Mutations in an antibody Fv directed at ribosomal RNA large subunit methyltransferase H

The target, ribosomal RNA large subunit methyltransferase H from Seleniivibrio (possibly one domain of it): MLIKIVMASKIKEPEIKALVDRYIKMSNGFMPVSVEVDKNRQGAQQKGLLVGMDPKGTKFTSESFAAWLNKRVETYGDITFYIGEAEGLPADVRASAKEFISLSEMTMAHRVSLLVLAEQVYRALTIINGHPYHK

The starting Fv, with its heavy and light variable domains: VH: EVQLVESGGDLVKPGGSLKLSCAASGFYFSILSMSWVRQTPDKRLEWVATIDSDGSDTYYPDSVKGRFTISRDNAKNTLYLQMSSLKSEDSAMYYCARQGILNRALFDYWGQGTLVTVSA VL: DIVMTQSPSSLTVTAGEKVTMSCTSSQSLYDSKKKRDVLTWYQQKPGQPPKVLIYWASTRESGVPDRFTGSGSGTDFTLTISSVQAEDLAVYYCQNLINGRATFGGGTKLELK

In silico complex, binder last:
Amino acid sequence: MLIKIVMASKIKEPEIKALVDRYIKMSNGFMPVSVEVDKNRQGAQQKGLLVGMDPKGTKFTSESFAAWLNKRVETYGDITFYIGEAEGLPADVRASAKEFISLSEMTMAHRVSLLVLAEQVYRALTIINGHPYHK
Amino acid sequence: EVQLVESGGDLVKPGGSLKLSCAASGFYFSILSMSWVRQTPDKRLEWVATIDSDGSDTYYPDSVKGRFTISRDNAKNTLYLQMSSLKSEDSAMYYCARQGILNRALFDYWGQGTLVTVSA
Amino acid sequence: DIVMTQSPSSLTVTAGEKVTMSCTSSQSLYDSKKKRDVLTWYQQKPGQPPKVLIYWASTRESGVPDRFTGSGSGTDFTLTISSVQAEDLAVYYCQNLINGRATFGGGTKLELK
């Protein structure tokens, strides 16, 4: 079982990378979570559930995202969240993704979207596991 | 600590109706699937109903389908089982059970149960 | 419609003996998405609800003594207690949960002489 966050391109800002790595490390206390760059443009060929990040996708509260995540881990075992570039998701990823979700109606830079998603995955895992973090 | 407290078990006549409740605390009730599991006098365990976290999907075995309805009120952290057209074979201890998290496919917490007796 | 069959229905043993009980399913319990045999063993002591002992056929729940060992795969599963203690008096159930539906075995009752 693995939650994977795939970026179309590498994060350049070391401060953002450090914060993302911290949330990923903490999430790994609950289950495997990783961040990768789609260097070989094979994002559409991810195993398990492929989820596209899209401002027009399904929206959540923190608790409803935790419920959604728990149900998808139960069903598929492996989940990949794909964060596109300024032009949006690659066409093959958009065609192959089964679900699309939104963390905000506001448009965000990809590096900020990665940080937000990493934090929200951690938050969902704390809610699922009953660990204090979410208020 | 996780707590599940069932109530509403009673003695009823065949063909009667009964509504069971389960009060949940110590976890985020609204994010987890919940189930009812019964234990008959001969000590056999039988799964009775499941409801997903938001109540949109429900599941029943053929033995109770059409007679029993599982529901939940996430604002009150309460699980329900509405039983109708009760038969003597429905006599059992009814347990409220929480489904396990993150791909374990089991019931990780159970209440103490509430007794239902269907007798003429 | 998976049928779970446990044997024996009861065992009477002396404290310290090794005990083995079996659970068979009418279909394979291997889930390729989870990469696990989806089989759970429960212990139910008198007057208490069931409690998880072993999940995924062979993984002990936290706090379960190492004298309890689950083994097997596919359709054939075994629970072994290497040296029975007085507190192990209980009924033991196997269970699967597949596609939202759960099925339990008929149970194996463990008694001391």

The site is mostly helical. In the starting design, heavy Tyr28 and Ile31 of CDR-H1 cover a patch formed by target Glu63, Ala67, Ile127, Ile128 and His134. Heavy Asp52 and Asp57 of CDR-H2 both form salt bridges with target Lys71. In CDR-H3, heavy Ile101 and Leu102 meet target Ile128, while heavy Asn103 lies against target Met1 and Glu74. Light Lys33 of CDR-L1 rests on target Tyr76.

All structures and binding outcomes here are computed, and none is measured. Residues are numbered sequentially along each chain, not by an antibody scheme. Each mutant is made from the best design so far, the incumbent, and compared with it.

The complex between the target and the heavy p.Ile31Asn mutant is predicted to be less tight than that of the incumbent. Ile31 sits against target Glu63, Ala67, Ile127 and Ile128, a largely nonpolar patch. The mutant has no reliable modelled position on the target, but a polar amide would plausibly shed water here without gaining enough in return.

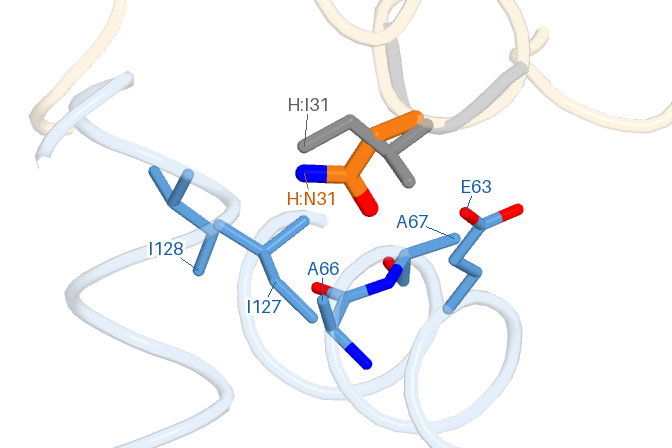
Heavy p.Ile31Asn is laid onto the earlier design's pose, with the old side chain in gray, the new one in orange and target Glu63, Ala66, Ala67, Ile127 and Ile128 in blue. In every panel, a dashed line is a polar contact in that particular model; only those that persist from model to model count as bonds in the text.

For the heavy p.Ile31Tyr mutant, the predicted strength of binding shrinks. Tyrosine offers the same patch plenty of nonpolar surface, but as a long, rigid ring tipped with a hydroxyl. Its contacts are uncertain, and either the bulk or the polar tip could be responsible.

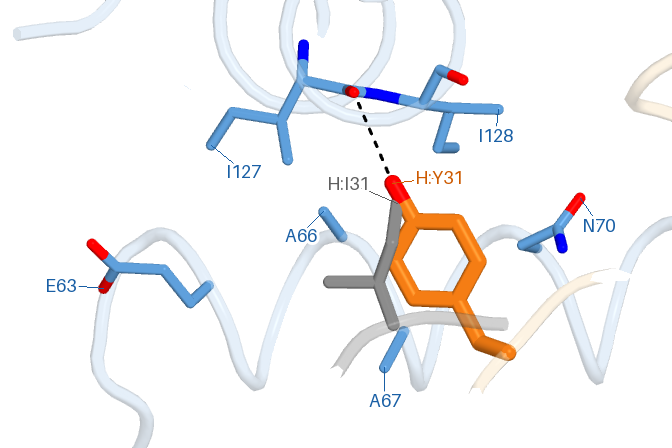
Heavy p.Ile31Tyr is shown with target Glu63, Ala67, Asn70, Ile127 and Ile128.

Relative to the incumbent, heavy p.Ile31Phe is expected to bind worse. This mutant also cannot be placed with confidence. Since phenylalanine lacks the hydroxyl and still loses, the ring itself probably fits poorly between target Ala67 and Ile128.

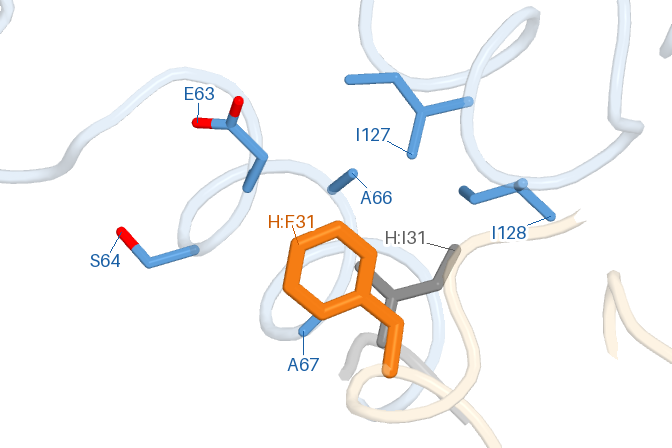
Heavy p.Ile31Phe is shown with target Glu63, Ser64, Ala67, Ile127 and Ile128.

The heavy p.Leu102Val mutant forms a looser modelled complex than the incumbent. In CDR-H3, Leu102 touches target Ile128 and hydrogen bonds through its backbone to target Asn70. The new contacts are unresolved. Valine is shorter and branches closer to the main chain, so it may fall short of the target or distort the loop that presents the hydrogen bond.

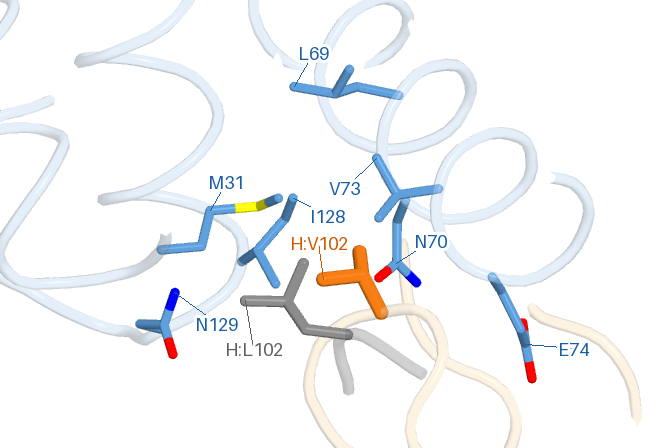
Heavy p.Leu102Val is shown with target Met31, Asn70, Val73 and Ile128.

With heavy p.Asp57Trp, the computed strength of binding falls. The mutation replaces one of the two CDR-H2 carboxylates paired with target Lys71 by a large, neutral indole. Where that ring settles is unclear, but it cannot form the salt bridge, and this loss is the simplest explanation.

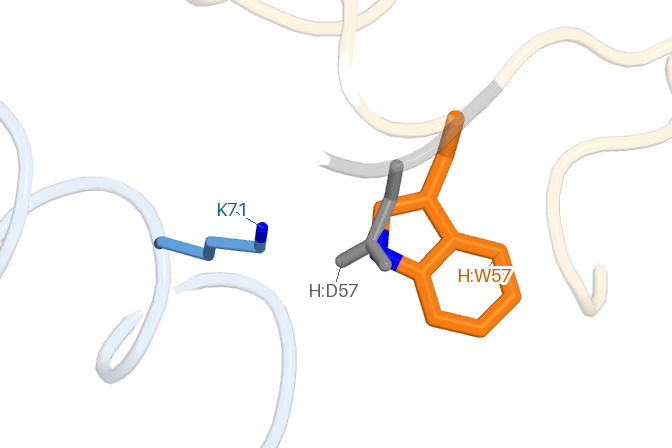
Heavy p.Asp57Trp is shown with target Lys71.

Compared with the incumbent, heavy p.Tyr28Ser is predicted to bind worse. Tyr28 lies against target Ile127 and His134 and hydrogen bonds to the backbone of the latter. No dependable structure emerges for the mutant complex. Serine keeps a hydroxyl, but probably has neither the reach for that bond nor the surface to replace the ring.

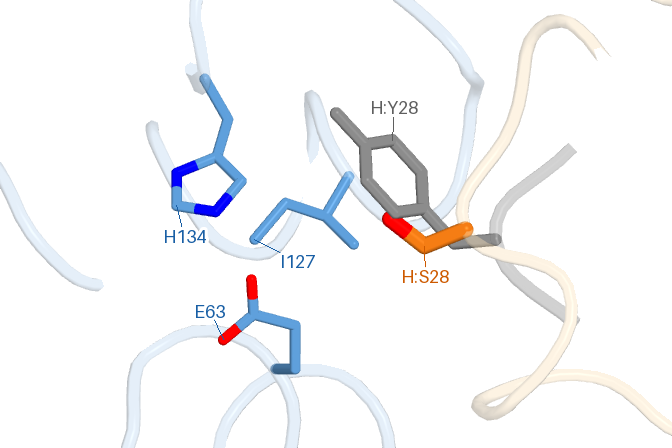
Heavy p.Tyr28Ser is shown with target Glu63, Ile127 and His134.

The target is expected to hold the heavy p.Ala105Asn mutant less tightly than the incumbent, which remains the starting design. Ala105, in CDR-H3, has no consistent contact with the target, and the mutant's placement is uncertain. The contacts do not explain this result.

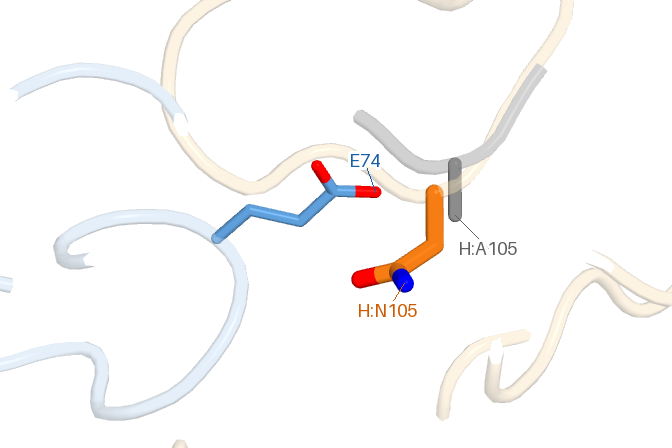
Heavy p.Ala105Asn is shown with target Glu74.

For the heavy p.Asp57Glu mutant, the predicted strength of binding grows, and it becomes the incumbent. Both the old and the new residue form a salt bridge with target Lys71. Glutamate adds one methylene, which may let the same charge meet the lysine with better geometry. Taken with the tryptophan result, this suggests that the position benefits from an acid with some reach, and that size alone does not help.

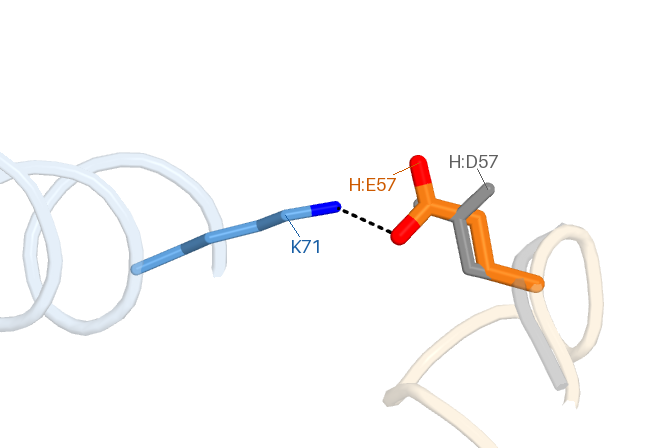
Heavy p.Asp57Glu is shown with target Lys71.

Relative to the new incumbent, heavy p.Ile31Tyr combined with light p.Lys33Asn is predicted to bind far worse. In the incumbent, heavy Ile31 keeps its nonpolar patch, while light Lys33 only grazes target Thr75, Tyr76 and Gly77. Neither replacement can be reliably located. The tyrosine was already unfavorable alone, and shortening and neutralizing the lysine may add to the cost, although that mutation is not tested separately.

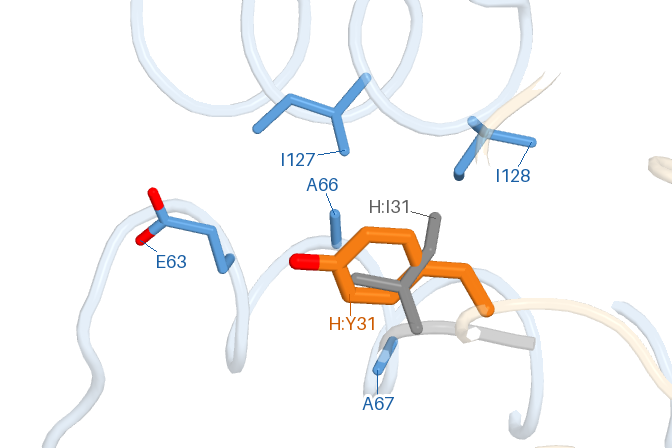
Heavy p.Ile31Tyr is shown with target Glu63, Ala66, Ala67, Ile127 and Ile128.

The complex with the heavy p.Ile31Val mutant is modelled as tighter than that of the incumbent, and Val31 is carried forward with Glu57. Valine keeps the contacts with target Glu63, Ala67, Ile127 and Ile128 and adds target Ala66. It retains the branched, nonpolar shape of isoleucine with one carbon fewer, which may let CDR-H1 sit closer to the helix.

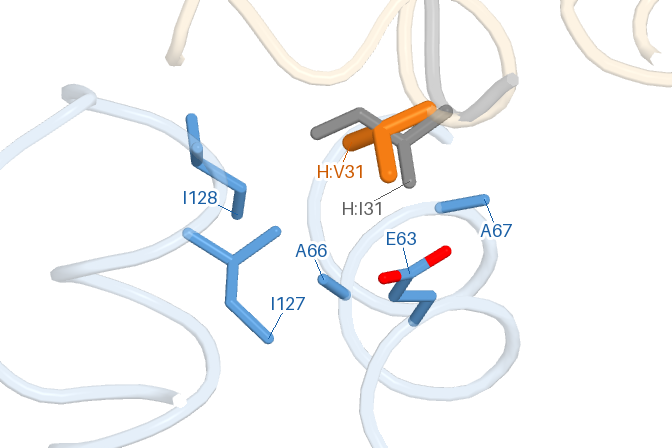
Heavy p.Ile31Val is shown with target Glu63, Ala66, Ala67, Ile127 and Ile128.

For the mutant carrying heavy p.Val31Ile and light p.Lys33Asp, the computed strength of binding drops sharply. The first mutation undoes the preceding gain. The second reverses the charge of a residue that, in the incumbent, hydrogen bonds to the backbone of target Thr75. The new contacts are uncertain, but an aspartate side chain cannot donate such a bond and may be repelled by target Glu74 and Asp78. Both mutations probably contribute.

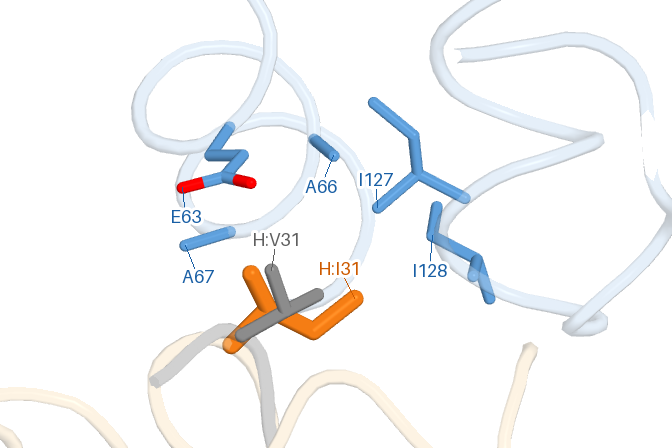
Heavy p.Val31Ile is shown with target Glu63, Ala66, Ala67, Ile127 and Ile128.

Relative to the incumbent, heavy p.Ala105Ser is expected to bind about the same, so alanine is kept. Serine adds a hydrogen bond to target Glu74 where alanine has no lasting contact, but heavy Asn103 loses its packing against that same glutamate. The two effects may cancel. Since asparagine fared worse at position 105, a small side chain seems to be easier to accommodate.

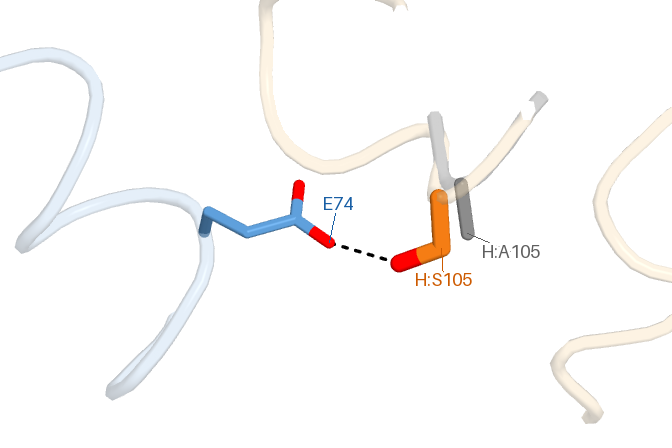
Heavy p.Ala105Ser is shown with target Glu74.

The mutant combining heavy p.Val31Gly and heavy p.Glu57Gly forms a much weaker predicted complex than the incumbent. It has no well-defined bound arrangement, and it lacks both the side chain that fills the patch at target Ile127 and Ile128 and one of the acids paired with target Lys71. Glycine may also make both loops more flexible. The loss cannot be apportioned between the two mutations.

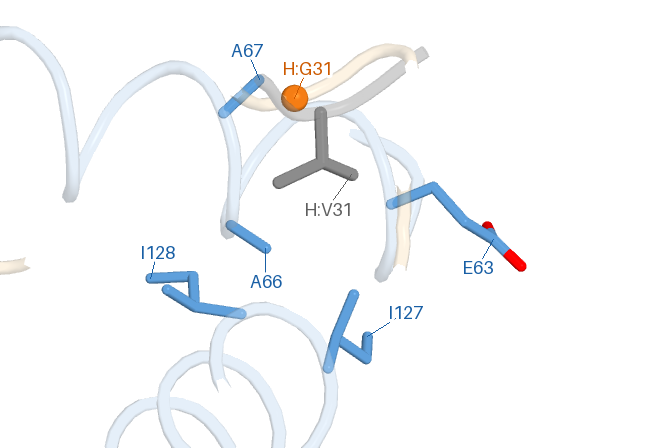
Heavy p.Val31Gly is shown with target Glu63, Ala66, Ala67, Ile127 and Ile128.

For heavy p.Val31Leu, the predicted strength of binding shrinks greatly, and valine stays. Leucine is hydrophobic too, but it is longer and branches one carbon farther out. Its contacts cannot be assigned, though its forked end may crowd target Ala66 and Ala67, where valine fits. Shape appears to matter here as well as hydrophobicity.

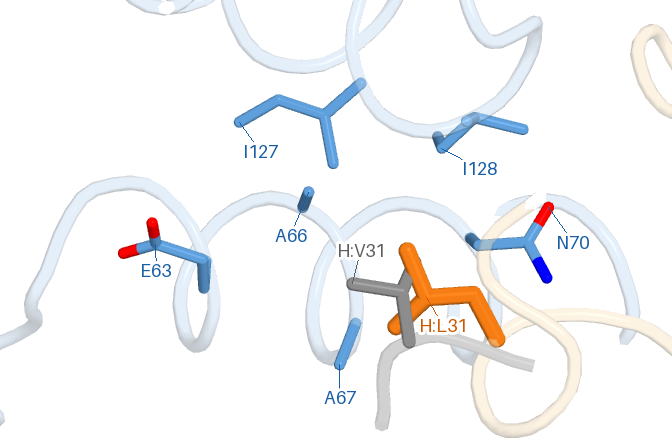
Heavy p.Val31Leu is shown with target Glu63, Ala66, Ala67, Asn70, Ile127 and Ile128.

Relative to the incumbent, heavy p.Asn103Gly together with light p.Gly100Tyr is predicted to bind far better, and both mutations are kept. Heavy Asn103 lies against target Met1, Val73 and Glu74, whereas Gly103 hydrogen bonds through its backbone to Glu74. In CDR-L3, light Gly100 has no consistent contact, and Tyr100 only brushes target Thr75. Contacts also appear elsewhere: heavy Leu102 with target Val73, light Lys33 with target Tyr76, and light Lys34 with target Met1. Removing the asparagine side chain may let the loops settle closer, and the tyrosine may help support them, but neither mutation is tested alone, so the gain belongs to the pair.

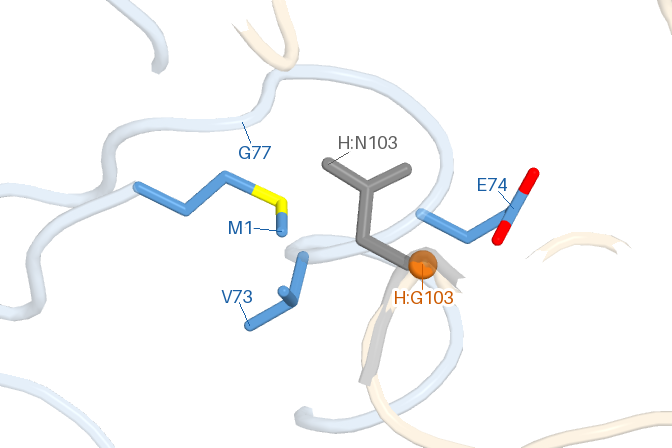
Heavy p.Asn103Gly is shown with target Met1, Val73, Glu74 and Gly77.

The best design overall carries heavy p.Ile31Val, p.Asp57Glu and p.Asn103Gly with light p.Gly100Tyr. It is predicted to bind far better than the starting design, and its interface is modelled with confidence.

Its sequence: VH: EVQLVESGGDLVKPGGSLKLSCAASGFYFSVLSMSWVRQTPDKRLEWVATIDSDGSETYYPDSVKGRFTISRDNAKNTLYLQMSSLKSEDSAMYYCARQGILGRALFDYWGQGTLVTVSA VL: DIVMTQSPSSLTVTAGEKVTMSCTSSQSLYDSKKKRDVLTWYQQKPGQPPKVLIYWASTRESGVPDRFTGSGSGTDFTLTISSVQAEDLAVYYCQNLINYRATFGGGTKLELK

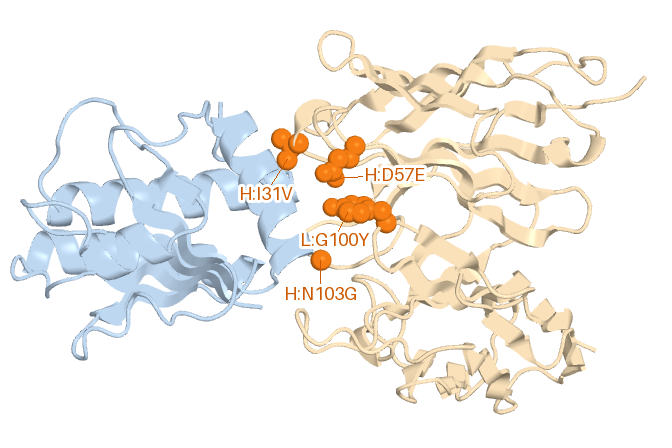
The whole final complex is shown with the target in pale blue, the binder in pale orange and the side chains that differ from the start as orange spheres.

The predictions favor a binder that fits closely over the nonpolar surface around target Ile127 and Ile128. Heavy position 31 does best with valine, which is small and branched next to the backbone. Heavy position 28 favors tyrosine over serine, and heavy position 102 favors the reach of leucine, which in the best design meets target Met31, Val73, Leu125 and Ile128. Heavy Ile101 adds to this surface, though it is not varied.

Around this core, the predictions favor acids facing target Lys71, with glutamate at heavy position 57 alongside the unvaried Asp52. They also favor glycine at heavy position 103, with its backbone bonded to target Glu74, in combination with light Tyr100. On the light chain, Lys33 engages target Thr75 and Tyr76, Lys34 pairs with target Glu74, Lys35 pairs with target Asp78 despite the nearby target Lys47, and Trp56 covers target Met1. The last three roles rest on modelled contacts alone. The changes to avoid are asparagine, leucine or an aromatic ring at heavy position 31, shorter side chains at heavy 28 and 102, tryptophan at heavy 57 and asparagine at heavy 105. Glycine at heavy 31 and 57 and replacement of light Lys33 also look unfavorable, on the evidence of double mutants only.